# Minibinder variants against V-type ATP synthase subunit F

The target is V-type ATP synthase subunit F from Bacillota.

Target sequence: MYKIGVVGDKDSILAFKALGIDVFPVLDSDEARKTVDTLAAKKYGVIFITEQVAKDLDETIERYNRELLPAIILIPNNQGTLNIGMQRINDNVEKAVGVNIL

Starting binder: PSKKEKKELREAIEDLKEIIAEPGIEEPIATLLEVLFGQVIIVERAPKKPLKAIVKGEIIVDLLIEVAKKEGKSKEFIEKLERTQKVLKRLE

Computed backbone of the complex, before any changes:
Amino acid sequence: MYKIGVVGDKDSILAFKALGIDVFPVLDSDEARKTVDTLAAKKYGVIFITEQVAKDLDETIERYNRELLPAIILIPNNQGTLNIGMQRINDNVEKAVGVNIL
Amino acid sequence: PSKKEKKELREAIEDLKEIIAEPGIEEPIATLLEVLFGQVIIVERAPKKPLKAIVKGEIIVDLLIEVAKKEGKSKEFIEKLERTQKVLKRLE
């Protein structure tokens, strides 16, 4: 069983803590990058990052995406809806099929 | 994936739609379900077996089953997650 962590702004990740998931509040993308690197070094299998703090982390995310683990997964901030989620899923599928050839 | 694997993945997609639509789902569980749903769709539609999406889906569904049991979700809710888990593990 791999360790799982959630990195993001305090208000968006607090509910994950209530479910017993490790949470790591950060104030900005620089702090998020350092935290993600630390969790990867600790062999976390999955790192969730809220979209707000991930906006400047494309390079870090691409680096870890070349490896099987850690799995970097972006999650919406506390304001997402399921209707918007369907369109986002379709966009991610198109990127995965086209971009996953490296 | 094969025709048989795609059929199983489509059944898992329908299972996930049903549990996502349940009223009163805790917001972080709904978020994890949305992410799982996206990985299963990627796996179903990919021309080759997309190992990253399969592994991401397995990790997320394992977490969801653990959390769903702790939060007292129905047997049917958990069984749908377990069916999704089994499909993903067979593909790995």

Every structure and outcome here is computed by a prediction model, and none is measured in an assay.

## 1. F37L/I42F

In helix 2 of the starting binder, F37 touches target M86 and I89, and I42 touches target V93 and A96. The prediction is that this variant binds more strongly, so it becomes the template, meaning the best design so far. L37 keeps target I89, while F42 moves to target N100. The contacts don't explain the gain.

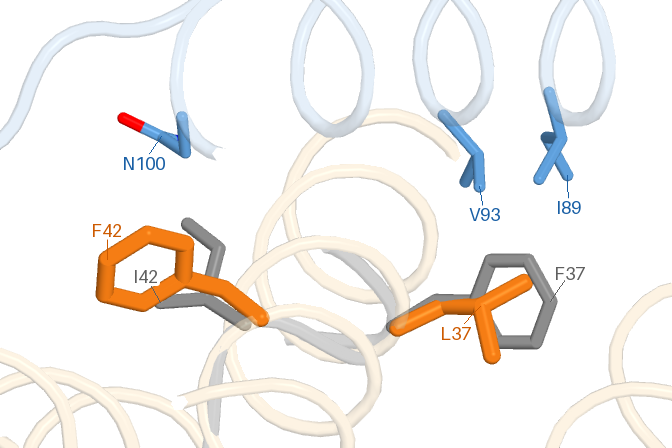
I42F and F37L near target I89, V93 and N100, with the old binder overlaid on the new pose (old side chains gray, new orange, target blue). Only one of the repeated predictions is pictured each time, with dashes for its possible hydrogen bonds; the discussion ignores those that don't recur across predictions.

## 2. F42I/K56T

F42 rests on target N100, while K56, in helix 3, touches target I73 and hydrogen-bonds to the target's I72 backbone. Predicted affinity improves greatly, making this the template. The pose shifts: I42 regains target V93 and A96, T56 meets target A71, and binder L32 trades target F16 for L19 and I21. The helices may seat better, though neither substitution is tested alone.

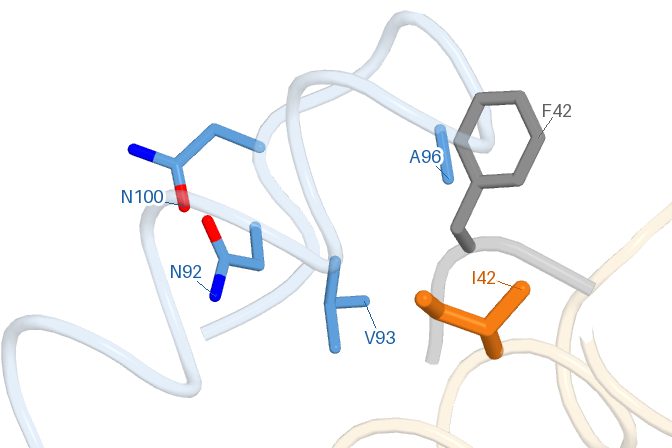
F42I beside target N92, V93, A96 and N100.

## 3. L32Y/L37F/G38W

Along helix 2, L32 contacts target L19, I21 and F48, L37 contacts target I89, and G38 grazes target I89 and V93. What these substitutions do to predicted binding is weaken it sharply. W38 reaches target N92, V93 and A96, Y32 swaps target L19 for F16, and F37 keeps target I89. Binder I42 loses target A96, suggesting that the added bulk disrupts existing packing.

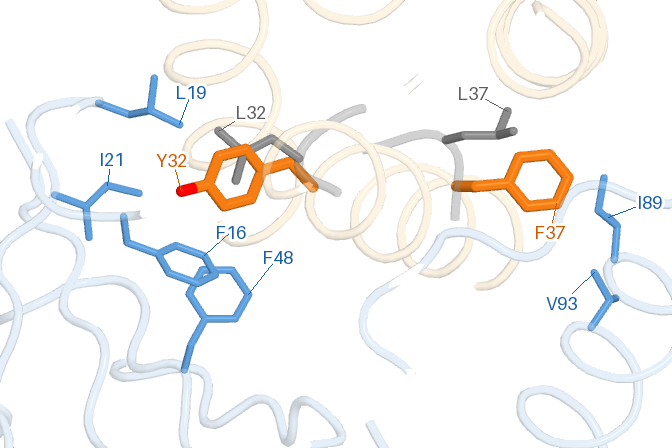
L32Y and L37F with target F16, L19, I21, F48 and I89.

## 4. K52E/V55R

In helix 3, K52 hydrogen-bonds to the target backbone at Y64, E67, L68 and P70, while V55 brushes target L68 and L69. Built from the template, this variant is predicted to be much the weaker binder. E52 retains only target A71, although R55 gains target Y2 and a backbone bond to target L68. A likely cost is that glutamate cannot donate hydrogen bonds to carbonyls as lysine does.

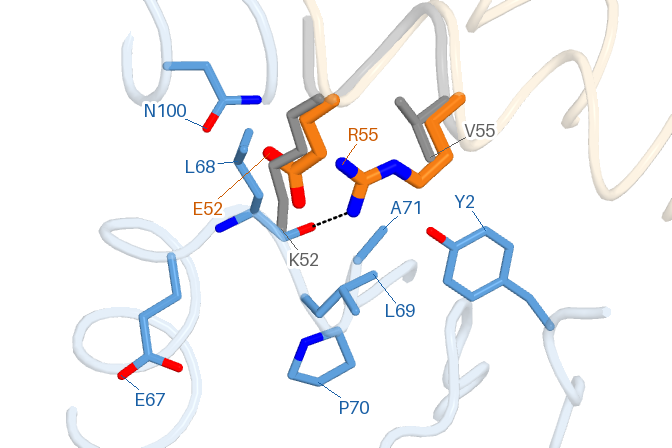
K52E and V55R with target Y2 and E67 through A71.

## 5. I41V/K52Q

I41 sits against target V93, and K52 holds the target backbone around E67. The modelled variant seems to bind less strongly than the template. V41 hardly reaches target V93, and Q52 keeps backbone bonds only to target E67 and L68. Both replacements probably do just part of the original job.

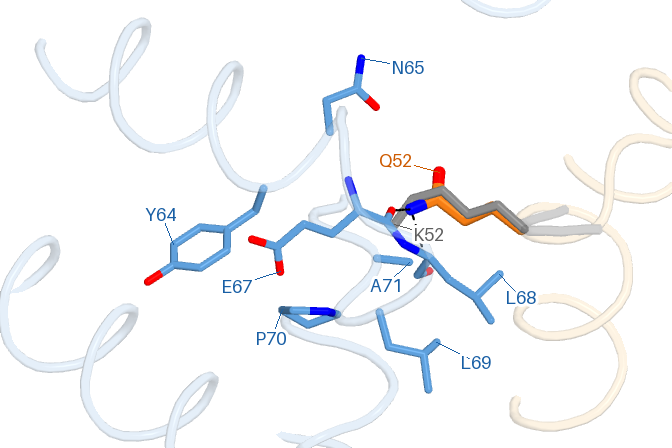
K52Q near target Y64, E67, L68 and P70.

## 6. I19L/E92N

Neither binder I19, in helix 1, nor the terminal E92 contacts the target consistently. Predicted affinity shows no real departure from the template, which stays. The new residues make no steady contact either, which probably explains the tie.

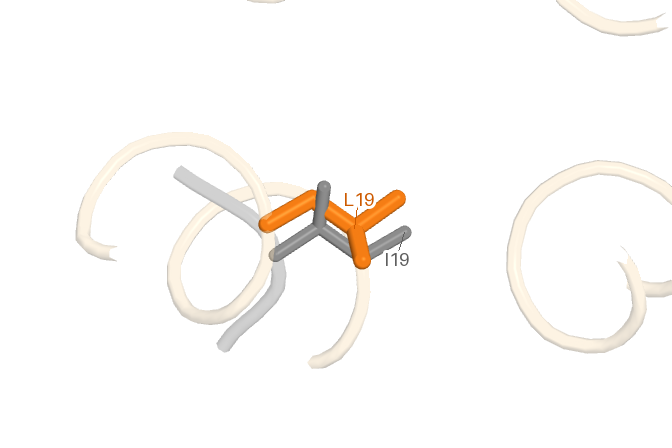
I19L, with no target residue close enough to draw.

## 7. P28Y/V55I/T56F

P28, in helix 2, nestles against target A15, F16 and L19. V55 skims target L68 and L69, and T56 touches target A71. Together, the substitutions weaken computed binding greatly. I55 and F56 add target Y2 and P70, respectively, but Y28 keeps only target L19, and binder T31 and L32 lose contacts. The aromatic rings may be too large for this fit.

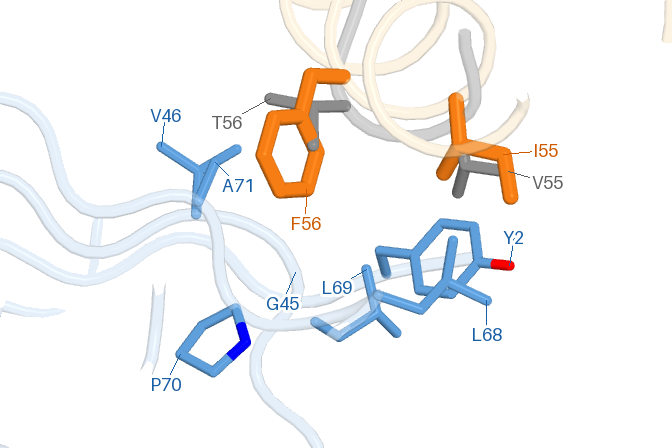
T56F and V55I with target Y2, L68, P70 and A71.

## 8. L37M/I59V/L63R

L37 touches target I89. In helix 3, I59 covers target Y2, I4, G45 and V46, and L63 covers target I4 and I21. This variant is predicted to bind about as well as the template and is set aside. M37 adds target M86, V59 loses target G45, and R63 trades target I21 for backbone bonds to Y2, L19 and G20. Gains and losses may cancel.

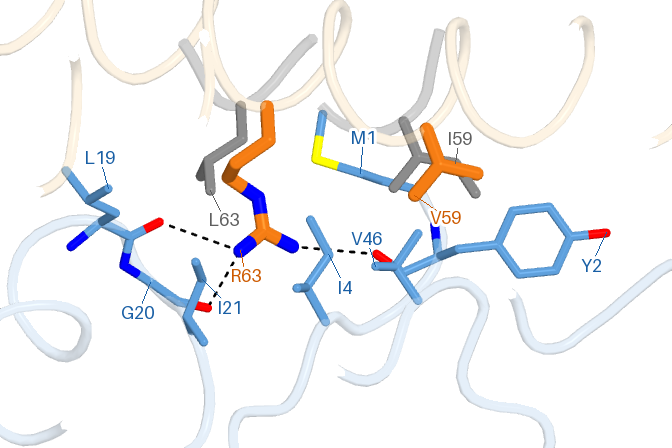
L63R and I59V with target Y2, I4, L19, G20 and V46.

## 9. I19L/V35G

Binder I19 has no steady target partner, while V35, in helix 2, contacts target F48 and I73. In the model, the variant seems to bind about as strongly as the template, which is retained. G35 only grazes target F48, but binder I60 picks up target V46 and F48, perhaps compensating.

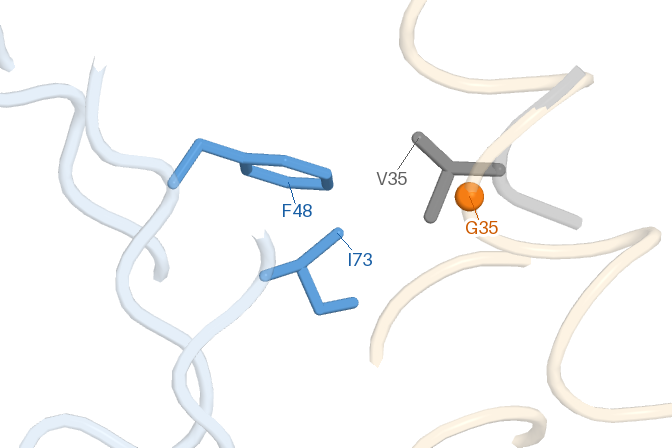
V35G opposite target F48 and I73.

## 10. P28W/I29Y/A46M

P28 contacts target A15, F16 and L19, I29 shares target L19, and the binder's loop residue A46 brushes target V97. Predicted affinity declines steeply from the template. M46 packs against target V97, but W28 loses target A15 and Y29 has no steady contact. As with P28Y, large rings seem poorly suited to this end of helix 2.

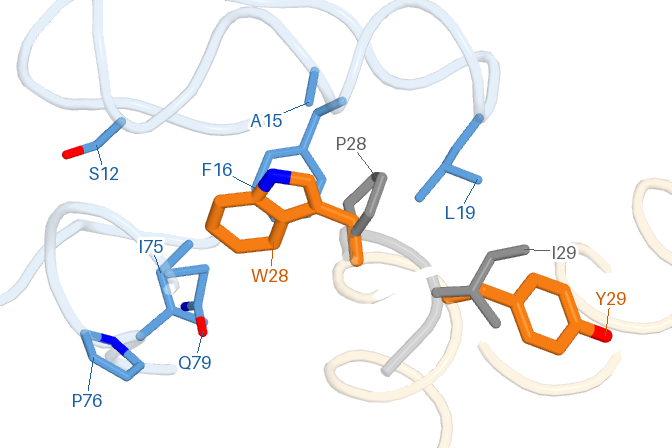
P28W and I29Y near target A15, F16, L19 and Q79.

## 11. T31W/I42W/L63V

T31 lies against target F16 and I75, I42 against target V93 and A96, and L63 against target I4 and I21. The substitutions leave predicted binding about as it is, so the template stands. W31 adds target F48, P76 and G85, while W42 loses target A96 and V63 loses target I21. The extra packing may offset those losses and the broken salt bridge between binder E34 and target R88.

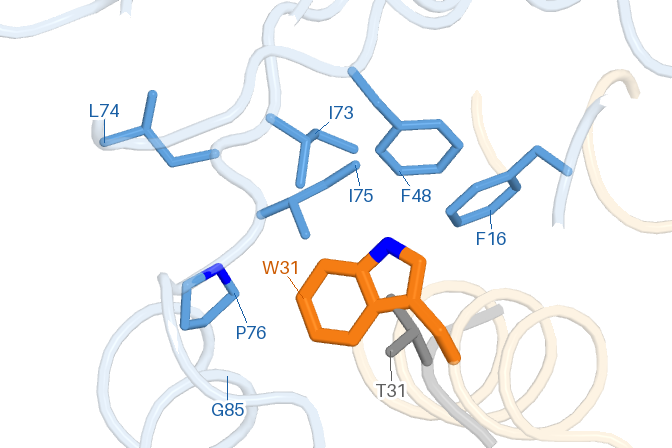
T31W among target F16, F48, I75, P76 and G85.

## 12. L37Y/Q39T/K52M

L37 contacts target I89, Q39 just reaches target I73, and K52 bonds to the target backbone. Compared with the template, this variant is expected to be the weaker binder. The pose shifts, Y37 has no steady contact, and T39 grazes target V93. M52 touches target L68 and V97 but cannot replace lysine's hydrogen bonds, a plausible contributor to the decline.

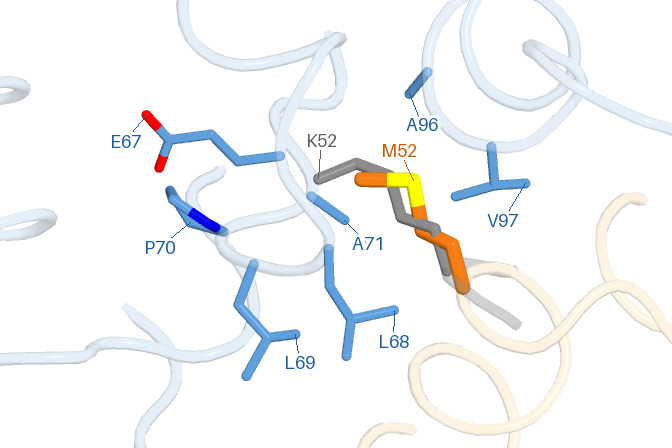
K52M with target E67 through A71, A96 and V97.

## 13. V35G/L63E/E92N

V35 meets target F48 and I73, L63 meets target I4 and I21, and binder E92 has no steady partner. The prediction suggests that this variant binds more strongly, and it becomes the template. G35 makes little contact, while E63 keeps both of leucine's partners, presumably through its methylene groups. Binder L32 trades target L19 for F16, and binder I60 and E71 gain target V46 and L19, respectively. V35G and E92N each appear in earlier ties, which points toward L63E or the combination without proving either.

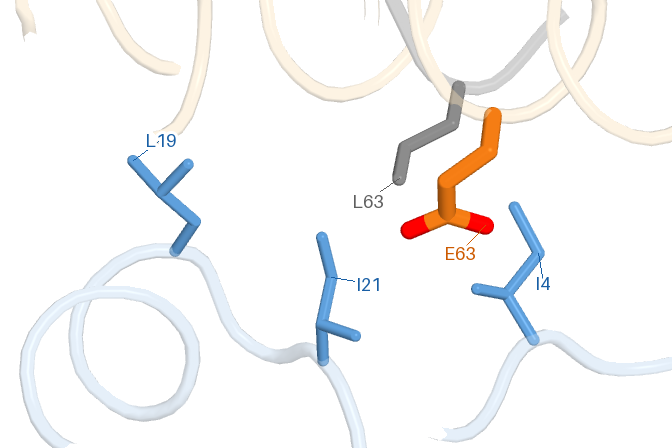
L63E beside target I4, L19 and I21.

## 14. I29V/E34D

I29 touches target L19, while E34 lies on target G85 and I89 and forms a salt bridge with target R88. Predicted affinity is about level, so the template stays. V29 keeps target L19, and D34 touches target R88 and hydrogen-bonds to target N92, possibly making up for the salt bridge.

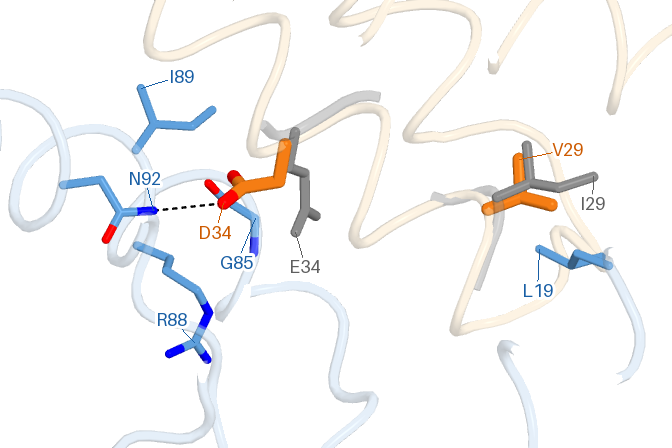
E34D and I29V with target L19, G85, R88, I89 and N92.

## 15. P28L/T56A/E63L

P28 contacts target A15, F16 and L19, T56 contacts target A71, and E63 contacts target I4 and I21. The effect on computed binding is to weaken it. Both leucines keep the same partners, but A56 scarcely reaches the target, and binder I29 and E71 lose target L19. Looser packing may be responsible, though no substitution can be singled out.

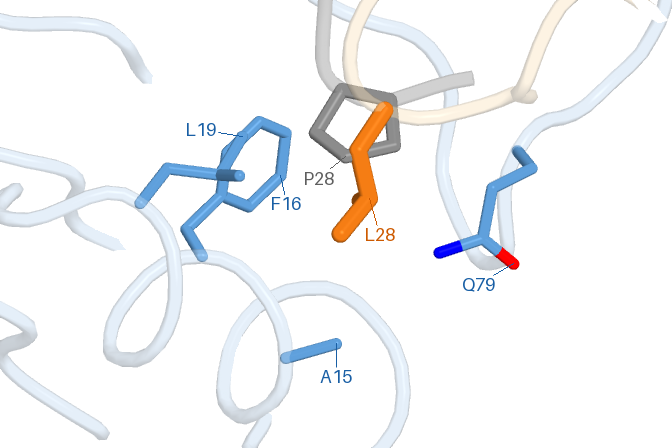
P28L near target A15, F16, L19 and Q79.

## 16. T31I/R45K/E71K

T31 touches target F16 and I75, R45 has no steady contact, and E71 touches target L19. This variant is predicted to be neither stronger nor weaker than the template and is not kept. I31 adds target I84, K45 reaches target I101, and K71 keeps target L19. Extra contacts alone apparently aren't enough.

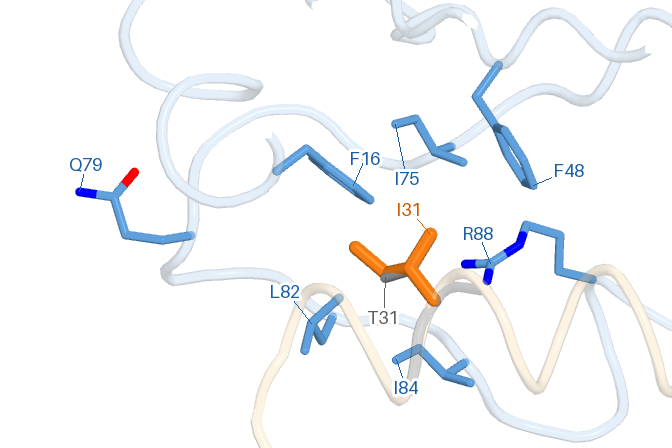
T31I with target F16, I75 and I84.

## What this target wants from a binder

The best design is variant 13, which carries V35G/F37L/K56T/L63E/E92N relative to the start. It is predicted to bind far more strongly than the start, with a confidently modelled interface.

Final binder: PSKKEKKELREAIEDLKEIIAEPGIEEPIATLLEGLLGQVIIVERAPKKPLKAIVTGEIIVDELIEVAKKEGKSKEFIEKLERTQKVLKRLN

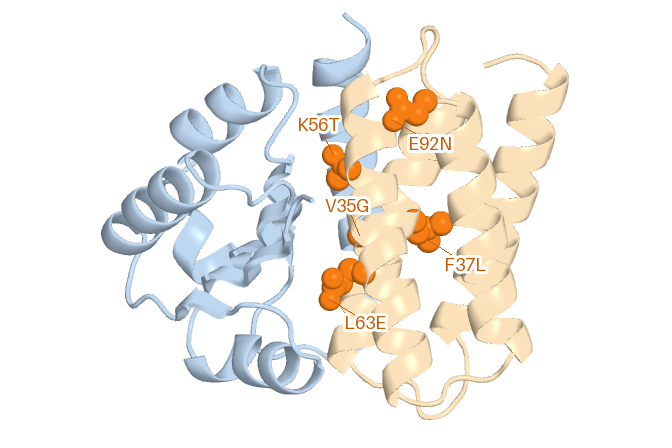
The final complex, with the target pale blue, the binder pale orange and side chains that differ from the start as orange spheres.

The predictions favor two helices presenting mostly medium-sized aliphatic side chains. On helix 2, binder P28, I29 and L32 cover the target's hydrophobic patch around F16, L19 and F48, while binder L37, I41 and I42 follow target I89, V93 and A96. Binder position 34, beside target R88, accepts either acidic residue.

On helix 3, they favor lysine at 52 to donate hydrogen bonds to the target backbone, a compact threonine at 56 against target A71, and isoleucines at 59 and 60 over the target's strands. Position 63 tolerates varied chemistry, with glutamate in the best design.

Avoid replacing binder P28 or K52, since every variant that does so has weaker predicted binding. Aromatics at binder positions 29, 32, 38 and 56 also appear only in much poorer variants, although position 31 has room for tryptophan. Because the substitutions come in groups, each of these preferences remains an inference.